# Shaping a nanobody against the FeoB G domain

A lone tyrosine stands among leucines, isoleucines and charged side chains on a largely helical patch of the target, the G domain of the Fe(2+) transporter FeoB from Methanocaldococcus jannaschii. The binder is a 117-residue nanobody.

Target sequence: SYEIALIGNPNVGKSTIFNALTGENVYIGNWPGVTVEKKEGEFEYNGEKFKVVDLPGVYSLTANSIDEIIARDYIINEKPDLVVNIVDATALERNLYLTLQLMEMGANLLLALNKMDLAKSLGIEIDVDKLEKILGVKVVPLSAAKKMGIEDLKKAISIAVKD

Starting binder: QLQLVESGGGLVQAGGSMRLSCAASGSSSNGLSGWHRQAPGKQRELVAAIVGGYSAYDDSVKGRFTISRDNTKNTVYLQMNSLKVEDTAVYYCARLDINSGKVEFYWGQGTQVTVSS

Backbone model:
Amino acid sequence: SYEIALIGNPNVGKSTIFNALTGENVYIGNWPGVTVEKKEGEFEYNGEKFKVVDLPGVYSLTANSIDEIIARDYIINEKPDLVVNIVDATALERNLYLTLQLMEMGANLLLALNKMDLAKSLGIEIDVDKLEKILGVKVVPLSAAKKMGIEDLKKAISIAVKD
Amino acid sequence: QLQLVESGGGLVQAGGSMRLSCAASGSSSNGLSGWHRQAPGKQRELVAAIVGGYSAYDDSVKGRFTISRDNTKNTVYLQMNSLKVEDTAVYYCARLDINSGKVEFYWGQGTQVTVSS
Repeated sequence: SYEIALIGNPNVGKSTIFNALTGENVYIGNWPGVTVEKKEGEFEYNGEKFKVVDLPGVYSLTANSIDEIIARDYIINEKPDLVVNIVDATALERNLYLTLQLMEMGANLLLALNKMDLAKSLGIEIDVDKLEKILGVKVVPLSAAKKMGIEDLKKAISIAVKD
Repeated sequence: QLQLVESGGGLVQAGGSMRLSCAASGSSSNGLSGWHRQAPGKQRELVAAIVGGYSAYDDSVKGRFTISRDNTKNTVYLQMNSLKVEDTAVYYCARLDINSGKVEFYWGQGTQVTVSS
């Protein structure tokens, strides 16, 4: 099976996306050597199995907090098949700081651009194709709270893990 | 409406240095800025990006190129050192303007960089 890591700033909807991907196939434990909760789950797409690891919410990977250390160390040492960076469409600048750090680490990266419904209601228009071209990273728009775009995300994950 | 104007390109010998500038005319903004390049017969590729003071680079230019921003001049720079023939391309600046939830995308017209052996 493939291993997928979910990462993003706090409050970007990462928990909602995790639950939408994995349903009730969830295991809860702790990260090694610490009492920080670790969530793992799985989903199936076109006969292939994907393990999903929910990393702590972080604003950066500078390793100044236990959450940052956990997230950074996991990506460097475990080398997941894909890192899905969940980004809040209404706060792109703040979220893109982490995105650039992930790119610098050489992660196989996919952007899940969440809260597109809220962005639209606030008059924010985001051209996904142009964002992909500027970043050089595949971008999947979604509204996880409304369960919109989750199948597109599963499809994009299934393609991106093979890069 | 924001316009991006690249300058500083030209001919340079391999091993040399060059600095590209991307000046924005119009209202000032913050957000992501980047430099892309397109060699003959190839796809345009991102070579450097900067947001919130953090810079990231494509592996092919890491250690040789430096992106920087001067907010007082609304200008983004690409300092290119130890140039190689493979760096020959049209270089485009790009900006993702993120102001108060408004997101706009801009590209410059491009400037030619030619590295001779």

Every structure and binding outcome here is predicted rather than measured. Numbering runs sequentially along each chain and follows no antibody scheme.

At the start, the binder's CDR2 covers target Tyr97 and Leu100, its framework Lys62 pairs with target Glu104, and its CDR3 reaches target Leu92, Ile126 and Ile134. Each mutant makes swaps in the best binder so far, called the parent sequence.

## F105V

Problem: Does F105V weaken or strengthen the predicted grip?

Solution: It strengthens it greatly. In CDR3, Phe105 lies against target Asp127, Lys130, Leu131 and Ile134, while valine keeps only Lys130 and Ile134. Binder Leu96 now meets target Leu131, and CDR1 gains contacts with target Glu93 and Ile134, suggesting that the smaller side chain lets its neighbours settle closer. F105V is carried forward.

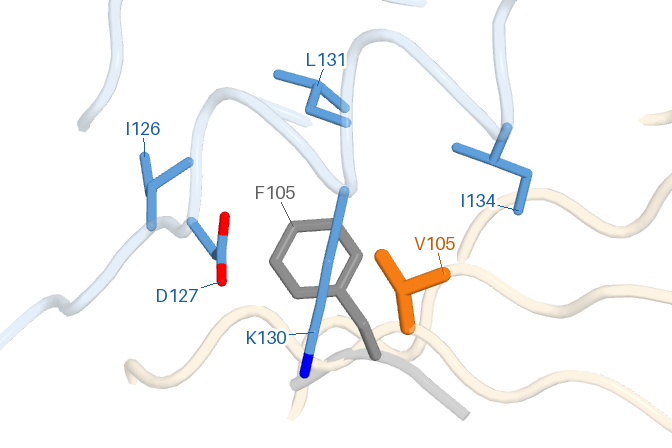
F105V beside target Asp127, Lys130, Leu131 and Ile134, with the old side chain gray, the new one orange and target residues blue. Each close-up shows one of several predicted models, with close polar atoms joined by dashes; the discussion ignores those that don't recur across predictions.

## I98Y

Problem: Does I98Y leave the predicted affinity intact?

Solution: Yes, it is intact. Either side chain at this CDR3 position rests on target Leu92 and Glu93, so the ring finds no new partner. Gains and losses elsewhere appear to cancel, and the parent sequence stays.

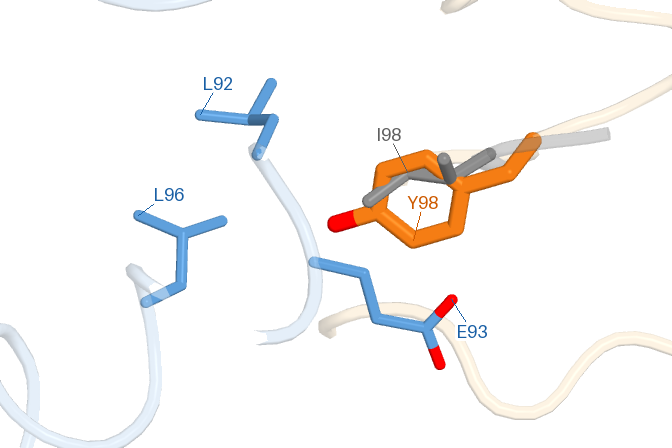
I98Y beside target Leu92, Glu93 and Leu96.

## A56L+K102S

Problem: Does A56L+K102S leave modelled binding intact?

Solution: Yes, essentially untouched. In CDR2, Leu56 adds target Leu100 and Met103 to alanine's contact with Glu104, but binder Tyr57 and Lys62 lose their polar links to that glutamate, perhaps offsetting the gain. In CDR3, Ser102 gives up only a glancing touch on target Glu125. Neither swap is kept.

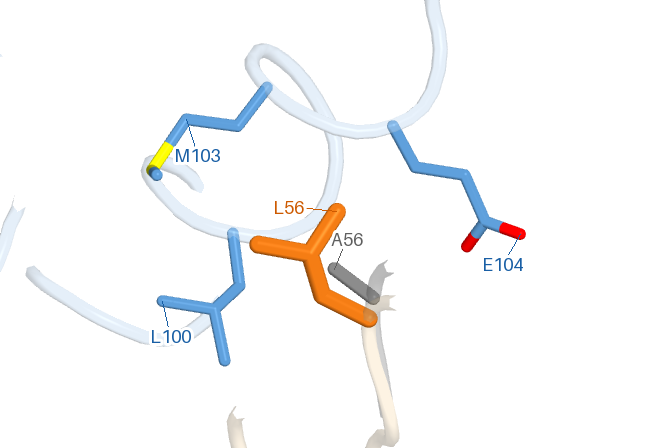
A56L beside target Leu100, Met103 and Glu104.

## Y57V+L96V

Problem: Does Y57V+L96V weaken or strengthen the computed grip?

Solution: It weakens it greatly. Shortening CDR3 Leu96 loosens its packing against target Leu131, while CDR2 Val57 and binder Lys62 lose their bonds to target Glu104. Those bonds also vanish harmlessly in A56L+K102S, so lost packing is the likelier cause, though neither swap is tested alone. Both are dropped.

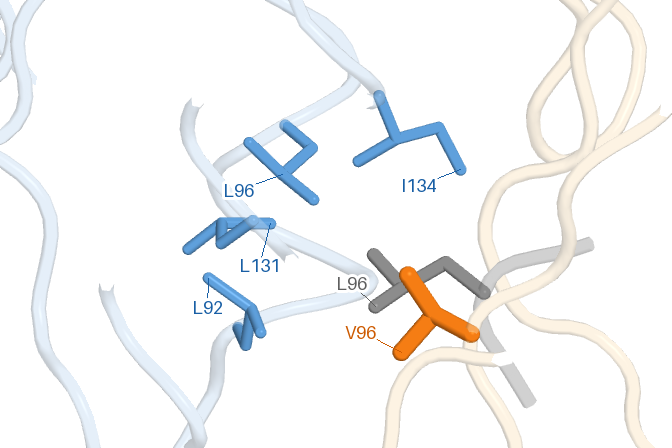
L96V beside target Leu92, Leu96, Leu131 and Ile134.

## L32M+L96F+G101A

Problem: Does L32M+L96F+G101A leave the expected affinity intact?

Solution: No, it drops sharply. In the parent sequence, CDR1 Leu32 touches target Leu100 and Ile134, CDR3 Leu96 meets target Leu131, and CDR3 Gly101 skims a target loop. The mutant cannot be placed reliably, so its contacts cannot explain the loss. It is set aside.

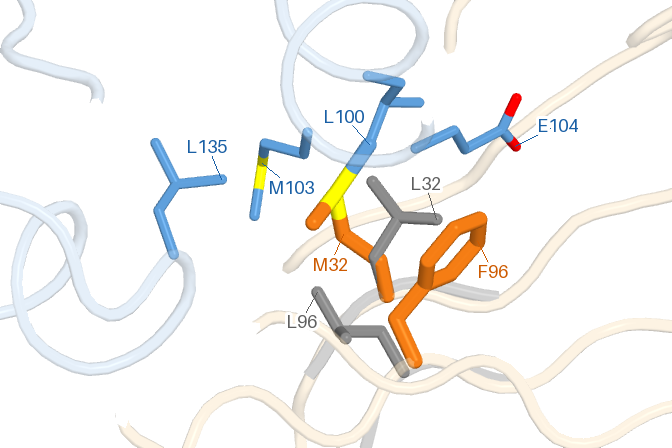
L32M and L96F near target Leu100, Met103, Glu104 and Leu135, with the old binder laid onto the new pose.

## V51L+I98F+G101K

Problem: Does V51L+I98F+G101K leave predicted binding intact?

Solution: Yes, and it improves it greatly. Where glycine hardly reaches the target loop, binder Lys101 hydrogen-bonds to the backbone of target Leu122, rests on Gly123 and pairs backbone to backbone with Glu125. CDR2 position 51 trades target Leu100 for Leu96 and Tyr97, and binder Phe98 retains target Leu92 and Glu93. The new loop bonds are a plausible cause, but the swaps share the credit, and all three are carried forward.

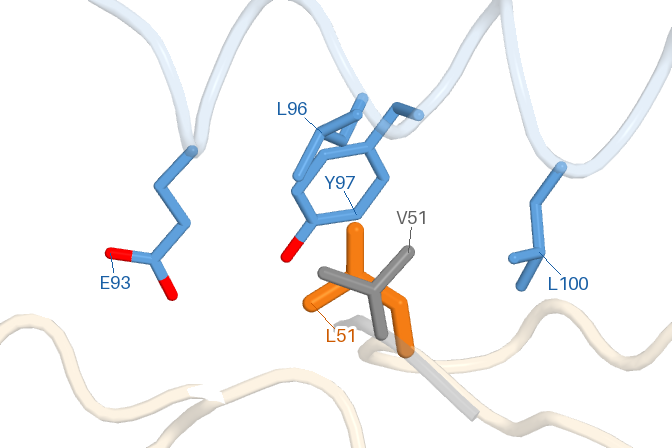
V51L beside target Glu93, Leu96, Tyr97 and Leu100.

## S55N+A56R

Problem: Does S55N+A56R weaken or strengthen the modelled grip?

Solution: It weakens it greatly. Binder Ala56 fits against target Leu100, Met103 and Glu104, which arginine only grazes, while its neighbour at 55 remains peripheral. Binder Tyr57 and Lys62 lose hydrogen bonds to target Glu104. A long, charged side chain may suit this partly greasy spot poorly, despite the nearby acid. The pair is dropped.

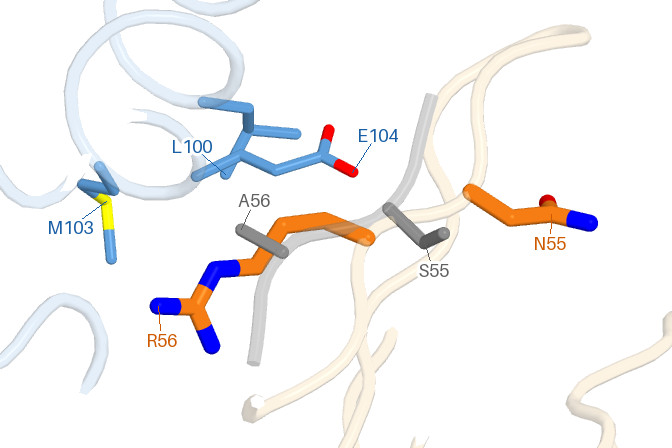
A56R and S55N beside target Leu100, Met103 and Glu104.

## K102I

Problem: Does K102I leave the computed affinity intact?

Solution: Yes, it holds. In CDR3, isoleucine leans on target Glu125 as lysine does, suggesting that the positive charge contributes little. The parent sequence keeps its lysine.

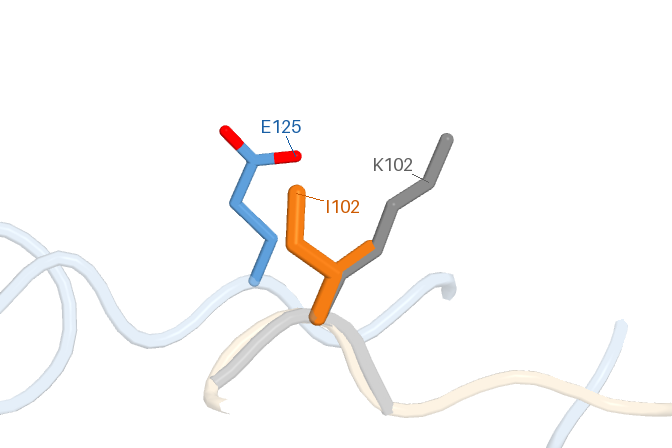
K102I beside target Glu125.

## G31S

Problem: Does G31S leave predicted binding intact?

Solution: Yes, it hardly moves. CDR1 position 31 loses a faint contact with target Glu93, and binder Asn30 hydrogen-bonds there instead. Binder Tyr57 loses its bond to target Glu104 without evident net cost. The swap is not kept.

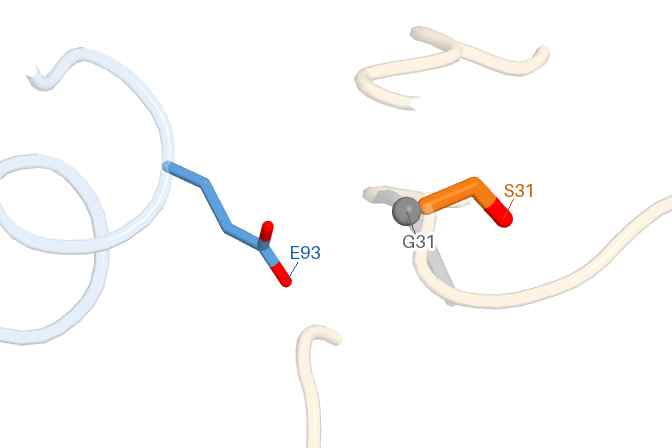
G31S near target Glu93.

## A56H

Problem: Does A56H weaken or strengthen the expected grip?

Solution: Neither, the grip is essentially unchanged. Binder His56 keeps alanine's packing against target Leu100 and Met103 and hydrogen-bonds to Glu104. The new bond may only repay the cost of taking polar groups out of water. Alanine stays.

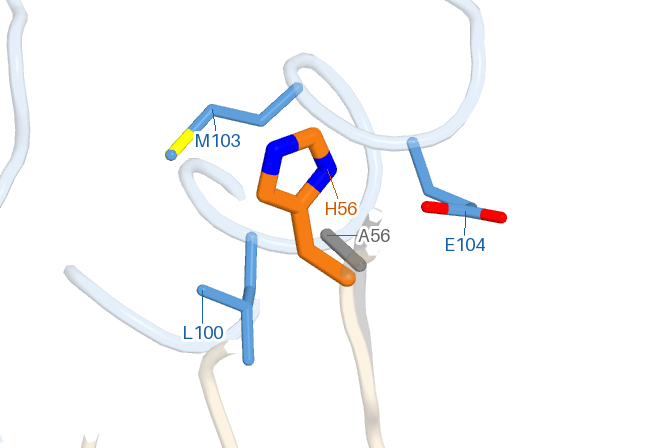
A56H beside target Leu100, Met103 and Glu104.

## Y54V+Y57H

Problem: Does Y54V+Y57H leave the predicted affinity where it is?

Solution: No, it actually increases slightly. CDR2 position 54 keeps target Tyr97 and exchanges polar Gln101 for Leu100, plausibly a better match for valine. Binder His57 preserves the backbone hydrogen bond to target Glu104, and binder Phe98 gains target Leu96. Both swaps enter the parent sequence.

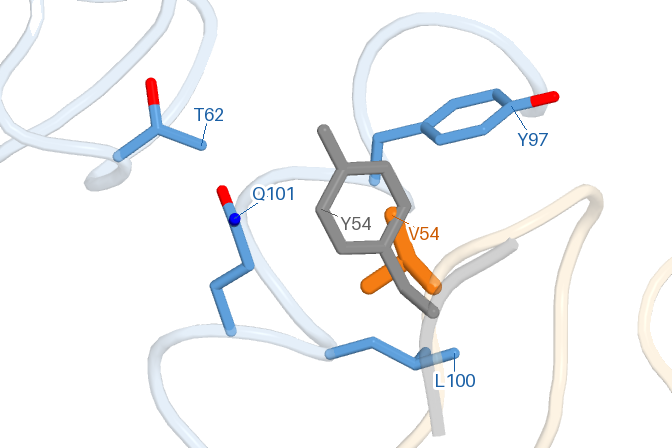
Y54V beside target Tyr97, Leu100 and Gln101.

## A56Y+H57Y

Problem: Does A56Y+H57Y leave computed binding intact?

Solution: Yes, essentially untouched. Binder Tyr56 keeps target Met103 and Glu104 but loses Leu100. Binder position 57 still bonds to target Glu104 through its backbone, which histidine and tyrosine supply alike. Neither swap is kept.

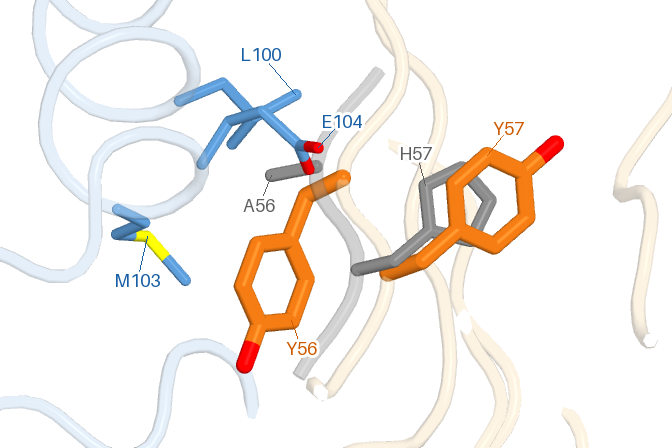
A56Y and H57Y beside target Leu100, Met103 and Glu104.

## K101W+V105E

Problem: Does K101W+V105E weaken or strengthen the predicted grip?

Solution: It weakens it. Binder Trp101 keeps the backbone pairing with target Glu125 but loses lysine's hold on Leu122 and Gly123. Binder Glu105 touches target Lys130 and Ile134 as valine does, yet puts a charge against the nonpolar isoleucine. Either change could be responsible, and both are dropped.

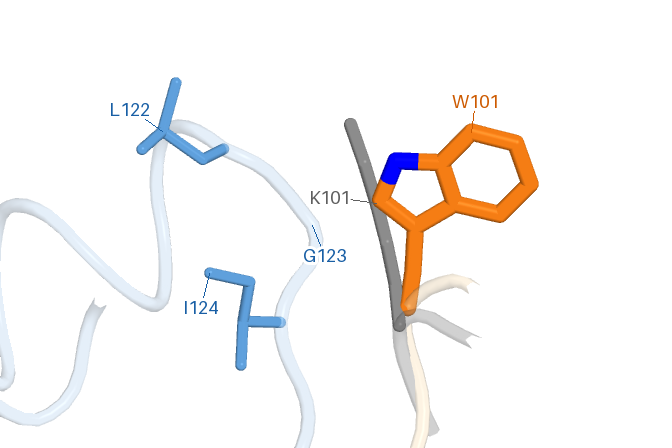
K101W beside target Leu122, Gly123 and Ile124.

## R95I

Problem: Does R95I leave the modelled affinity intact?

Solution: Yes, it is intact. Arginine and isoleucine at this CDR3 position both merely brush target Ile134, so the side chain probably matters little to the interface. The parent sequence stands.

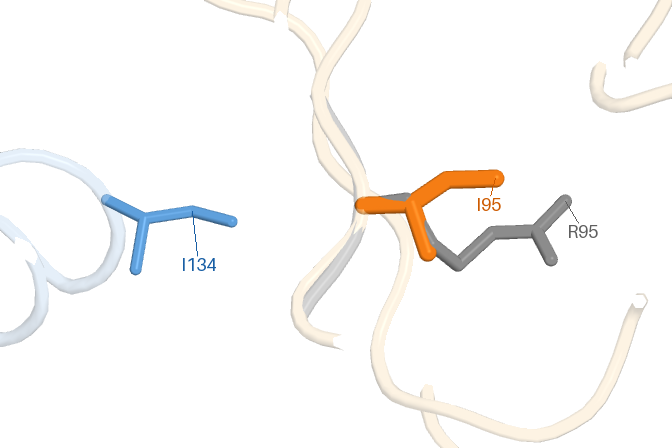
R95I near target Ile134.

## V103I

Problem: Does V103I leave predicted binding intact?

Solution: Yes, it is much the same. Both CDR3 residues pair with the backbone of target Glu125 and lie against Ile126. Both are beta-branched and suit an extended chain, and the extra carbon finds no new partner. Valine stays.

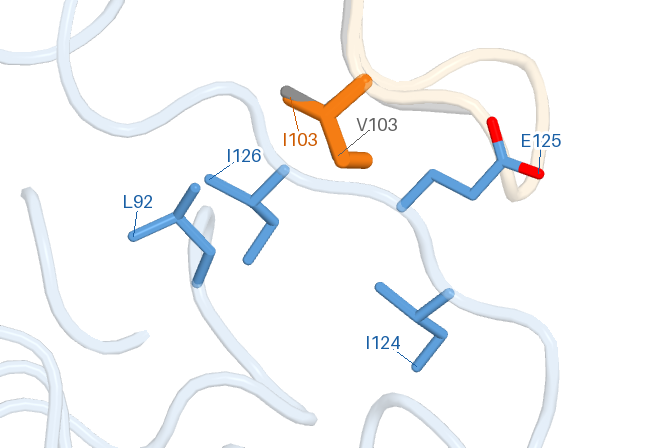
V103I beside target Leu92, Ile124, Glu125 and Ile126.

## G52W+R95V

Problem: Does G52W+R95V weaken or strengthen the computed grip?

Solution: Neither, it is essentially unchanged. CDR2 Gly52 scarcely reaches target Tyr97, whereas tryptophan covers Glu93, Arg94 and Tyr97 and hydrogen-bonds to the glutamate. However, binder Leu51, Val54 and Phe98 each lose packing, which may cancel the gain. Binder position 95 remains marginal, and neither swap is kept.

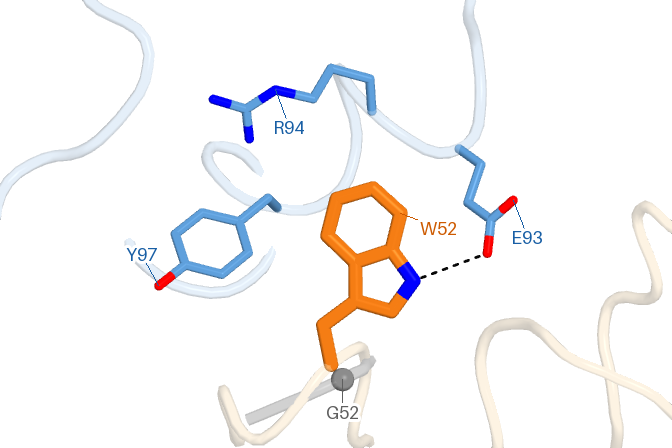
G52W beside target Glu93, Arg94 and Tyr97.

## G52Y

Problem: Does G52Y leave the expected affinity intact?

Solution: Yes, it holds. Unlike glycine, binder Tyr52 touches and hydrogen-bonds to target Glu93, but binder Phe98 leaves target Leu96 and binder Trp107 leaves target Lys133. This looks like another even trade, and glycine stays.

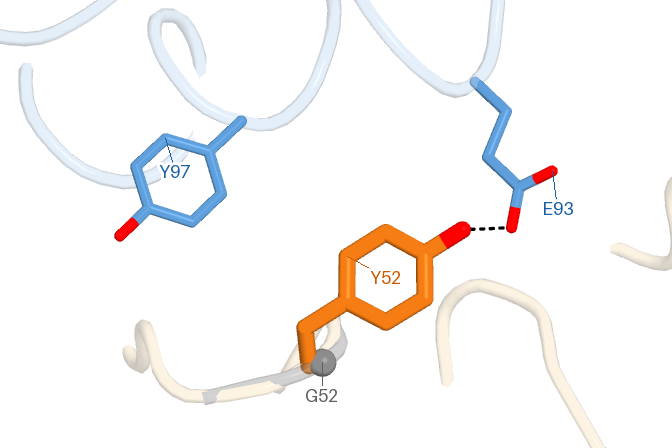
G52Y beside target Glu93 and Tyr97.

## V54A+H57Y+V103F

Problem: Does V54A+H57Y+V103F leave modelled binding intact?

Solution: Yes, essentially untouched. Binder Ala54 and Tyr57 keep their predecessors' contacts. Binder Phe103 loses the backbone pairing with target Glu125 but adds Leu92 and Ile124 to Ile126, so wider nonpolar contact may compensate. The parent sequence is unchanged.

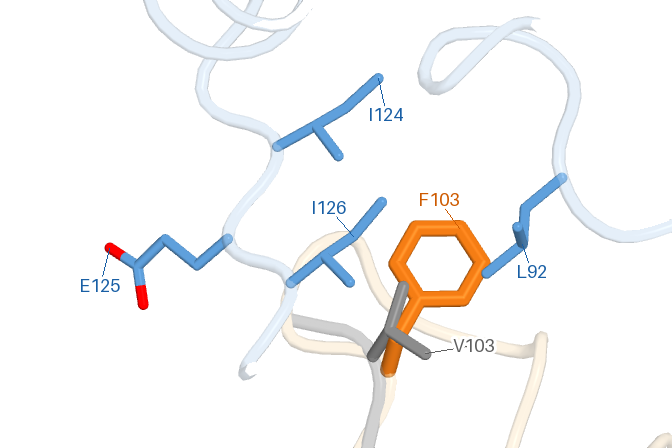
V103F beside target Leu92, Ile124, Glu125 and Ile126.

## H57Y+F98I+K101V

Problem: Does H57Y+F98I+K101V weaken or strengthen the predicted grip?

Solution: It weakens it. Binder Val101 keeps target Gly123 and Glu125 but loses the hydrogen bond to Leu122, and binder Ile98 no longer reaches target Leu96. Binder Tyr57 retains its backbone bond. K101W+V105E also loses the bond to target Leu122, which points to the lysine without isolating it. These swaps are dropped.

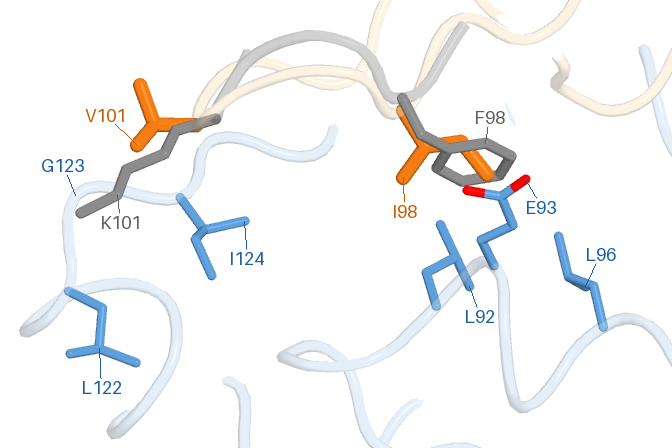
K101V and F98I beside target Leu92, Glu93, Leu96, Leu122 and Gly123.

## F105V+V51L+I98F+G101K+Y54V+Y57H

The best design overall carries these six swaps. It has a confidently modelled interface and is predicted to bind far better than the starting nanobody.

Final binder: QLQLVESGGGLVQAGGSMRLSCAASGSSSNGLSGWHRQAPGKQRELVAAILGGVSAHDDSVKGRFTISRDNTKNTVYLQMNSLKVEDTAVYYCARLDFNSKKVEVYWGQGTQVTVSS

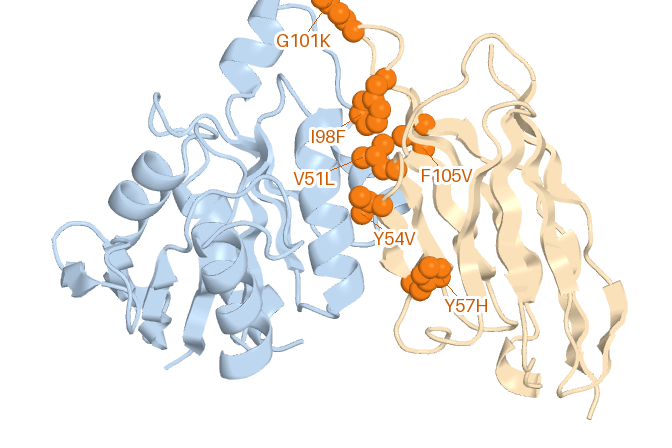
The whole final complex, with the target pale blue, the binder pale orange and side chains that differ from the start as orange spheres.

## What this target wants from a binder

Along the target helix bearing Lys130, Leu131 and Ile134, the predictions favor moderately sized aliphatic side chains: valine at binder position 105 and leucine at 96, supported by framework His36 and Trp107. F105V is the only gain traced to a single swap.

At the target loop from Leu122 to Ile126, they favor hydrogen bonds to the backbone, with lysine at binder position 101 and a nonpolar residue at 103. Over target Leu92, Leu96, Tyr97 and Leu100, they favor a hydrophobic cover made of binder Leu32, Leu51, Phe98 and a small residue at 54. Alanine suffices at binder position 56, and either histidine or tyrosine at 57 offers its backbone to target Glu104.

The changes to avoid, all seen only in combinations, are resizing binder Leu96, replacing its Lys101, and introducing arginine at 56 or glutamate at 105. Extra bulk at binder positions 52, 56 and 103 can add contacts, but it brings no predicted gain in binding.